# Fitting a minibinder to an archaeal nucleoside-triphosphatase

A phenylalanine in a surface loop marks this site on ENT71_00760, a nucleoside-triphosphatase from a Nitrososphaeria archaeon. The starting design, a 67-residue minibinder, met it with two helices.

Target sequence: MKPTIYVFTGPPGCGKTTAVRIIAERLKANGIPVGGMITNEVRSGGSRTGFELRDISTGETALLAHVGEGAPRVGKYVVFVSNLERLGVSAIIRAVEKGSLVIIDEVGPMELFSQEFINSVEMTLKRSIAAIITVHFKSMHPLAQKVRREATRLIELRRGLPRHEFEGITTEVSEEIASRFGQNVAGE

Starting binder: SREFLRELLRLYEKLARNERELKAQLRFLRKQGAGGGARMRAVQRAYQAHGRRIRERIARLLRRRAQ

The predicted pose of the binder on its target:
């Protein structure tokens, strides 16, 4: 059976991670197994100083990147590829193997330093029941292009999207995923 | 074989990267003074466990070659 792949993209600050979190929380509350990785900003004094990975199924966190000197890097951020692989990649693979909804937030320049990450995304595209993948806005990397091409639905968010439209998107995607797992959407 | 040597090199590169990342994170945490010893110990344990897993992969690869 072909995987059902929802891809979110859009400019920075458009709510990609927020949409994914809302959908994940709703589906978890309805007993649907959810796994994979999600990325959050780390801030100090109002300034973004880095990014943190979270393994969705265990709640474990680790730094993906922070400001500083070193390699590899994206802009001002040093990237901790070992943390991505030990926590993020393992969370993705475990979610696929367990038949969970697989969340990958984000296919972006930091994550693309890891061939193991690339392989785990490709595994998700081939073997998952359903997945939600966020893709860095307008990325030209071959994996990002493949993810967009193989999307069942490609959802472009924009900054300033009206609240009712945003909520409609997350509700619709939640309902479609719940149907794929043979369960009704929560709230009944 | 060439495949064996490439995989072995890749695993040793991952191990070296793991050690560099640990050192960088411990330096960052010391400079910040944040988290006291508990956060530093957790980071150290996570990287050490990951390093052990990489070494186990190397050992398995070497055993397979010997068979």
């Amino acid at each position: 059976m072909k995987p059902t792949i929802y891809v979110f993209t859009g400019p920075p600050g458009c709510g990609k991670t927020t949409a994914v979190r809302i959908i994940a929380e709703r589906l978890k509350a309805n007993g649907i197994p959810v796994g994979g990785m999600i990325t959050n900003e780390v801030r100090s004094g109002g300034s973004r100083t880095g990014f943190e990975l979270r393994d969705i199924s265990t709640g474990e966190t680790a730094l993906l990147a922070h400001v500083g000197e070193g390699a590899p890097r994206v802009g001002k951020y040093v990237v901790f590829v070992s943390n991505l692989e030990r926590l993020g990649v393992s969370a993705i693979i475990r979610a696929v193997e367990k038949g969970s909804l697989v969340i990958i937030d984000e296919v972006g320049p930091m994550e693309l330093f890891s061939q193991e990450f690339i392989n785990s995304v490709e595994m998700t595209l081939k073997r998952s029941i359903a997945a939600i993948i966020t893709v860095h806005f307008k990325s030209m990397h071959p994996l990002a292009q493949k993810v967009r091409r193989e999307a069942t639905r490609l959802i472009e968010l924009r900054r300033g999207l009206p609240r009712h439209e945003f909520e409609g998107i997350t509700t619709e995607v939640s309902e479609e995923i719940a149907s794929r797992f043979g369960q009704n959407v929560a709230g009944e | 074989s060439r495949e064996f040597l490439r995989e072995l090199l890749r695993l040793y590169e991952k191990l070296a990267r793991n050690e560099r990342e640990l050192k960088a994170q411990l330096r960052f945490l010391r400079k910040q003074g944040a988290g006291g010893g508990a956060r530093m110990r957790a980071v150290q344990r996570a990287y050490q466990a990951h390093g052990r897993r990489i070494r186990e992969r190397i050992a398995r690869l070497l055993r397979r070659r010997a068979q």

That phenylalanine, the target's F80, leads into a helix carrying V81, S82, N83, E85 and R86, with E60, H66 and E116 nearby. All structures and binding effects here are model predictions, and experiments might show otherwise. A script chose the substitutions, always in the binder, and each mutant was built on and compared with the best design so far.

## 1. E21→D

E21→D, in the first helix, ranked lower. The glutamate had rested against the target's F80, V81 and S82, hydrogen-bonding to the backbone of the latter two. Aspartate kept those bonds but no longer packed against V81, and the binder's Q25 left F80 for N83. The shorter side chain probably cost useful packing.

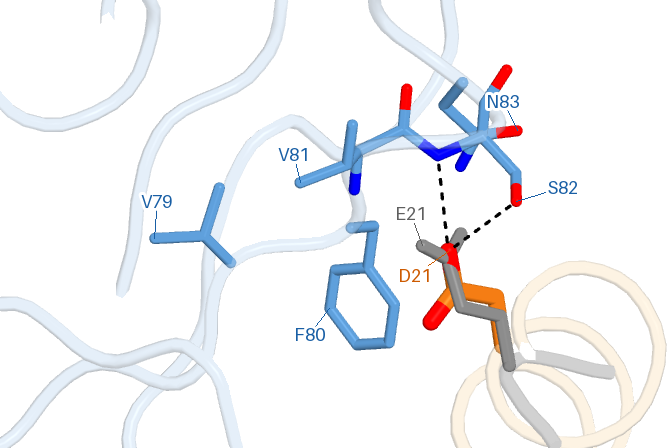
E21→D near target residues V79 to N83, with the old side chain gray, the new one orange and the target blue. In every panel, a dashed line is a polar contact in that particular model; the text counts only contacts that most of the models share.

## 2. K14→R + Q25→E + A46→K

This mutant came out behind in the prediction. In the first helix, R14 kept lysine's salt bridge to the target's E85 but lost the one to E116, while E25 added a hydrogen bond to N83. In the second, K46 reached the target's E60, close to the like-charged R86. No single substitution could be blamed.

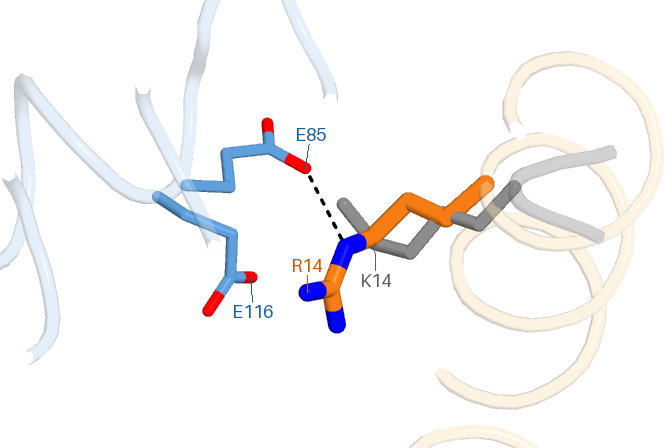
K14→R beside the target's E85 and E116.

## 3. A46→R

Predicted affinity was far lower with A46→R alone. Alanine had only grazed the target's R86. Arginine formed a salt bridge with E60 but pressed its positive charge against R86, which may have outweighed the gain. The binder's R10 also paired with the target's E116.

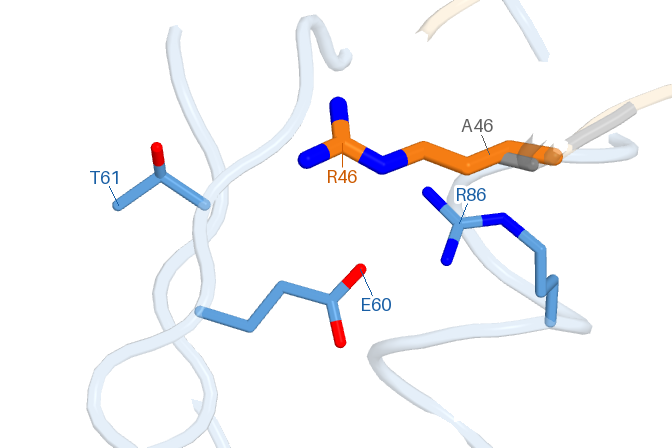
A46→R with the target's E60, T61 and R86.

## 4. K14→R + N18→D + E21→M + R39→P

The combination ranked far lower, and the binder could not be placed reliably. Methionine cannot reproduce E21's hydrogen bonds to the target backbone, and proline may have disturbed the second helix, but neither explanation was tested alone.

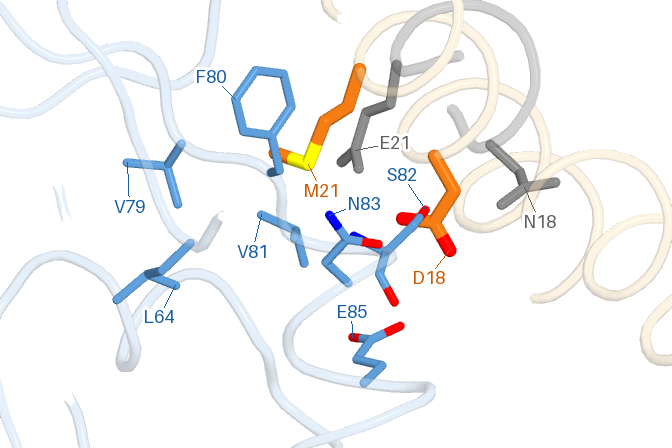
E21→M and N18→D laid onto the earlier design's pose, near the target's F80, V81 and S82.

## 5. A46→S

With A46→S, the design ranked lower. Serine turned alanine's faint contact with the target's R86 into a hydrogen bond, so the contacts did not explain the loss. Serine's weaker preference for helices may have contributed.

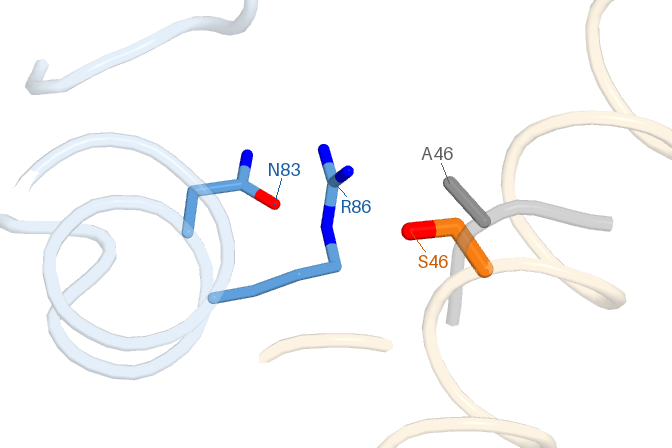
A46→S next to the target's N83 and R86.

## 6. K14→M

K14→M came out ahead in the prediction and became the best design so far. Methionine gave up lysine's salt bridges to the target's E85 and E116 but still lay against E116. The binder's R10 took over the pairing with E116, E21 bonded to the backbone of N83, and A46 settled against R86. Exposed salt bridges compete with water, so an uncharged side chain may have served better here.

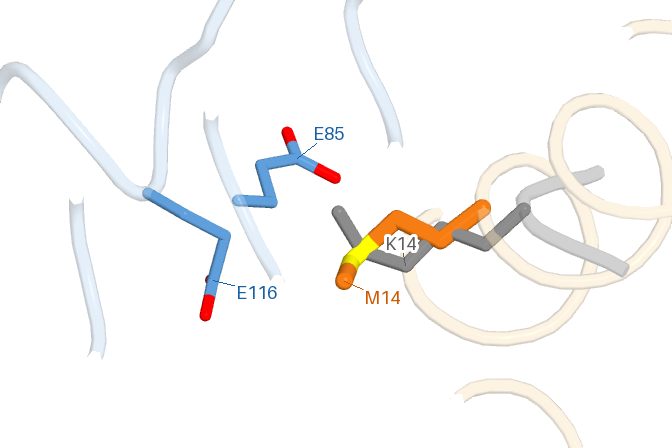
K14→M beside the target's E85 and E116.

## 7. Q25→E + A46→K + Y47→H + H50→W

Predicted affinity was higher, and all four substitutions were carried forward. E25 stayed against the target's F80 and hydrogen-bonded to N83. Along the second helix, K46 bridged to E60, H47 gave up tyrosine's bond to N83, and W50 laid its broad ring against E85 and R86.

E25 and K46 had also appeared in mutant 2, which ranked lower, so their value may depend on the surrounding residues. None of the four could take sole credit.

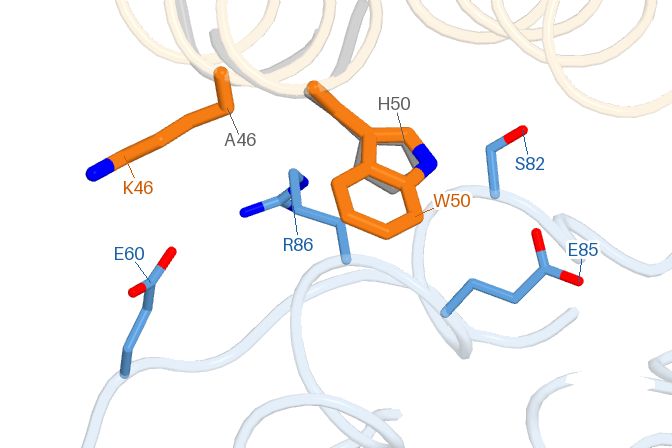
H50→W and A46→K with the target's E60, S82, E85 and R86.

## 8. A24→W + K46→Y + W50→H

This set fell far behind in the prediction. W24, in the first helix, found the target's A71. Y46 stayed against R86 but lost the salt bridge to E60, and H50 met E85 and R86 with a smaller ring. The lost charge pair and reduced ring surface were both plausible costs.

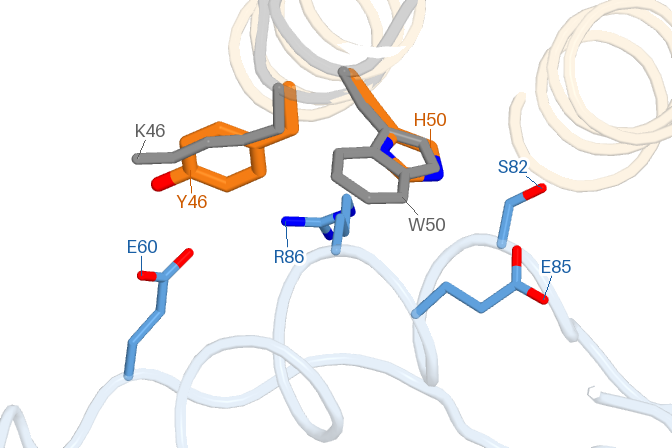
W50→H and K46→Y near the target's E60, S82, E85 and R86.

## 9. R17→H

R17→H ranked far lower. Arginine had stretched from the first helix to lie against the target's V81, whereas histidine only brushed S82. Covering that valine seemed to need a longer side chain.

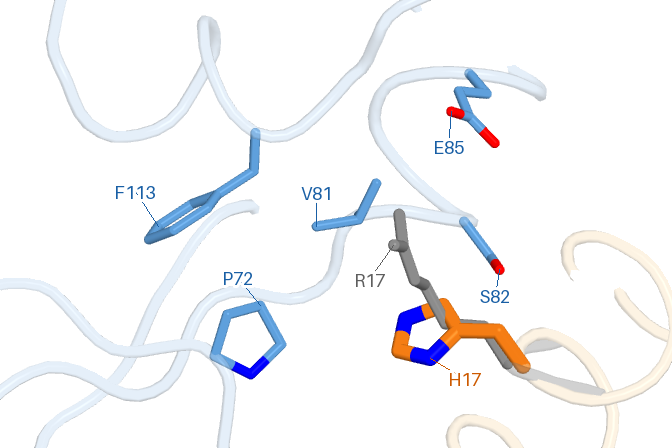
R17→H among the target's P72, V81, S82, E85 and F113.

## 10. G51→E

G51→E left predicted affinity about the same and was not kept. Neither residue made lasting contact with the target from this spot in the second helix.

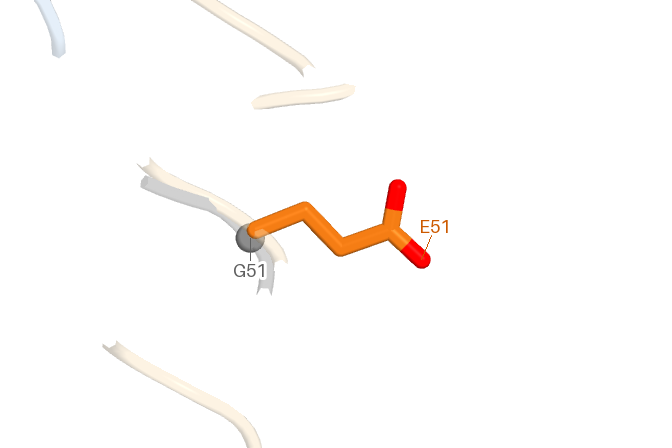
G51→E, with no target residue close enough to draw.

## 11. N18→Y

Predicted affinity was far lower after N18→Y. Asparagine had sat against the target's S82 from the first helix, with a hydrogen bond involving the backbone. Tyrosine lost the bond and hardly met S82, suggesting that its ring was too bulky for this close approach.

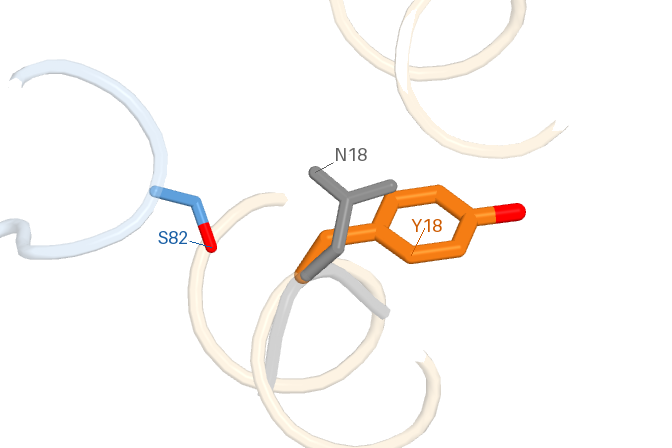
N18→Y beside the target's S82.

## 12. E21→R + E25→L + F28→Y + H47→Y

The mutant ranked far lower. The binder adopted a different pose, in which none of the new residues held on to the target. Gone were E21's bonds to the target's V81 and S82, E25's bond to N83, and F28's contact with L63 and H66. Losing both glutamates may have unseated the first helix.

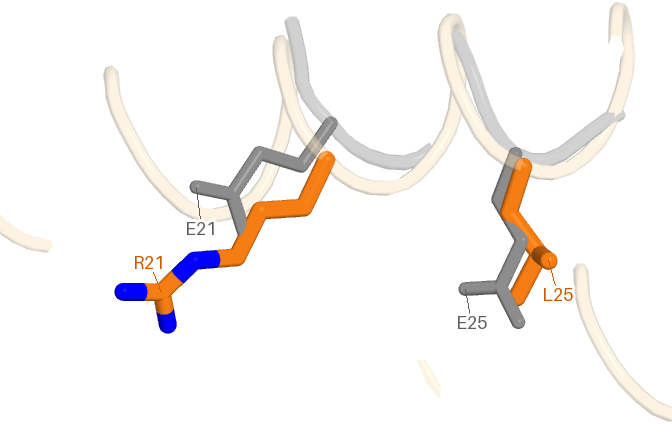
E21→R and E25→L, with the old binder laid onto the new pose and no target residue close enough to draw.

## 13. A24→I + F28→V + Q48→A

These substitutions came out ahead in the prediction and were kept together. Where alanine had scarcely reached the target's F80, I24 nestled against both V78 and F80. The smaller V28 let go of L63 but stayed on H66, which gained a hydrogen bond from the binder's Q32. Position 48, in the second helix, had no stable contact before or after. Better hydrophobic packing was a likely contributor, though it was not isolated.

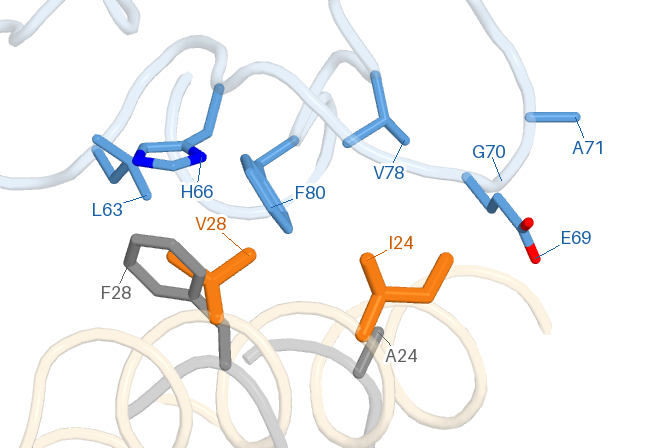
A24→I and F28→V near the target's L63, H66, V78 and F80.

## 14. R10→I + N18→T + I24→V + E25→S

Predicted affinity was far lower, and no dependable binding position emerged. All four replaced residues had engaged the target from the first helix: R10 at E116, N18 at S82, I24 at V78 and F80, and E25 at F80 and N83. Their individual costs could not be separated.

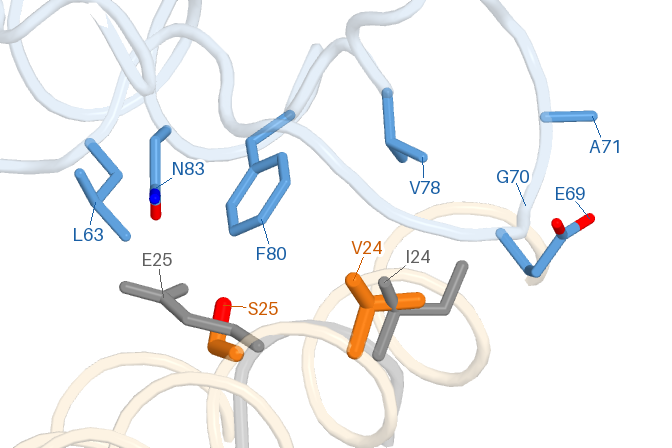
I24→V and E25→S near the target's V78, F80 and N83.

## 15. K46→I

K46→I ranked far lower. Isoleucine lost the salt bridge to the target's E60 and nearly all contact with R86. The binder's A49 and R53 picked up R86 and E85, but R10 and M14 left E116, and N18 lost its bond to S82. Lysine apparently helped seat the whole binder. Since arginine had also reached E60 and fared poorly, charge alone was unlikely to be the reason.

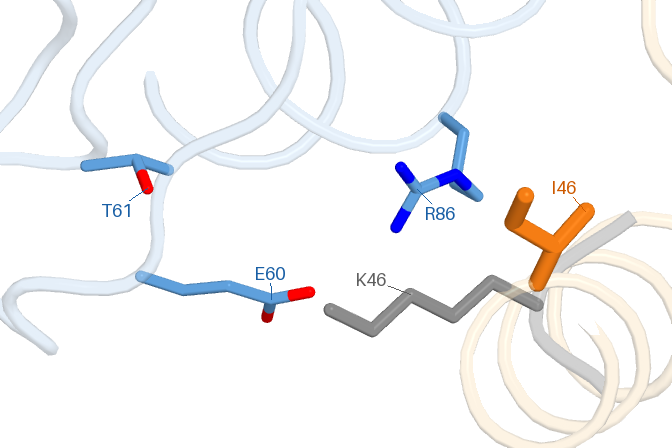
K46→I with the target's E60, T61 and R86.

## 16. R27→H

R27→H came out behind in the prediction. Arginine, in the first helix, had lightly touched the target's E69, and histidine made no consistent contact. A loose attraction between opposite charges may have been lost.

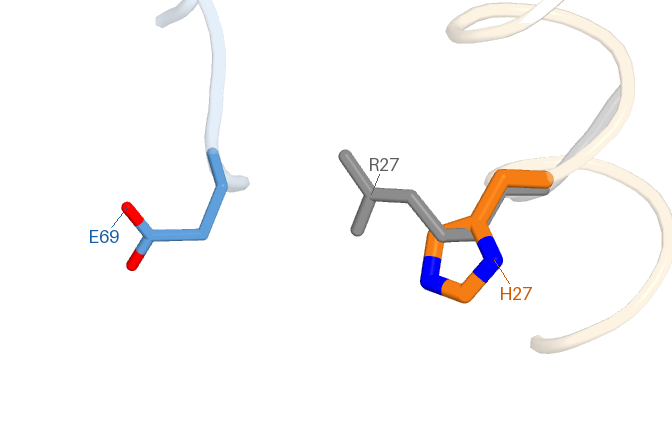
R27→H near the target's E69.

## 17. N18→F + E21→Y + K46→H + R57→Y

This mutant ranked far lower, and its placement on the target was uncertain. Rings replaced the residues that had hydrogen-bonded to the target's V81 and S82 and formed salt bridges with E60 and E116. Any of those losses could have mattered.

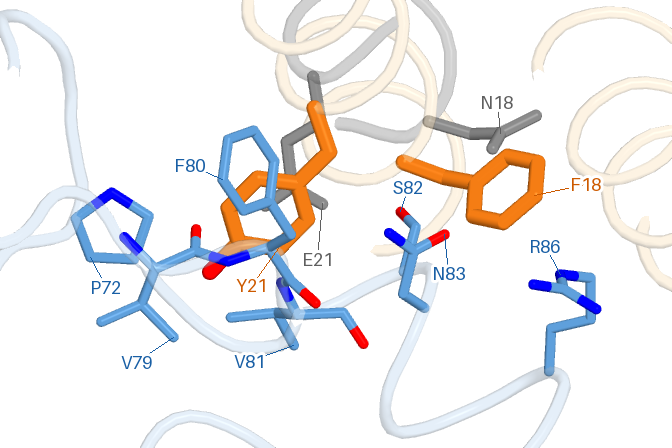
E21→Y and N18→F laid onto the earlier design's pose, near the target's F80, V81, S82 and N83.

## What the target wants

The best design overall was mutant 13, which ranked far higher than the start and had a confidently predicted interface. It carried K14→M + A24→I + Q25→E + F28→V + A46→K + Y47→H + Q48→A + H50→W.

Final binder: SREFLRELLRLYEMLARNERELKIELRVLRKQGAGGGARMRAVQRKHAAWGRRIRERIARLLRRRAQ

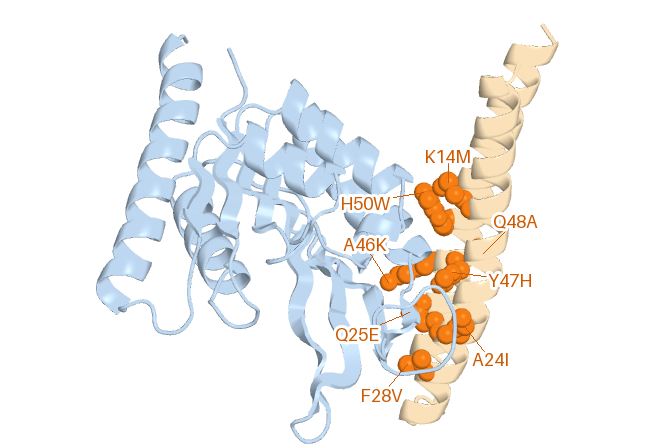
The final complex, with the target pale blue, the binder pale orange and the changed side chains as orange spheres.

The predictions favor a first helix fitted closely to the target's F80, V81 and S82. That means glutamate at binder position 21 to reach the target backbone, compact asparagine at 18, long arginine at 17 to cover V81, and methionine over lysine at 14. At the edges, they favor lysine at 46 facing the target's E60 and arginine at 27 near E69, while the binder's R10 and R57 pair with E116.

Other preferences rest on grouped substitutions and are less certain: isoleucine at 24 against the target's V78 and F80, glutamate at 25 by N83, valine at 28 on H66, and tryptophan at 50 over E85 and R86.

The predictions argue against shortening or replacing the binder's E21, putting rings at 17 or 18, and using arginine, serine or isoleucine at 46. A new salt bridge or hydrogen bond was not enough by itself to raise predicted affinity.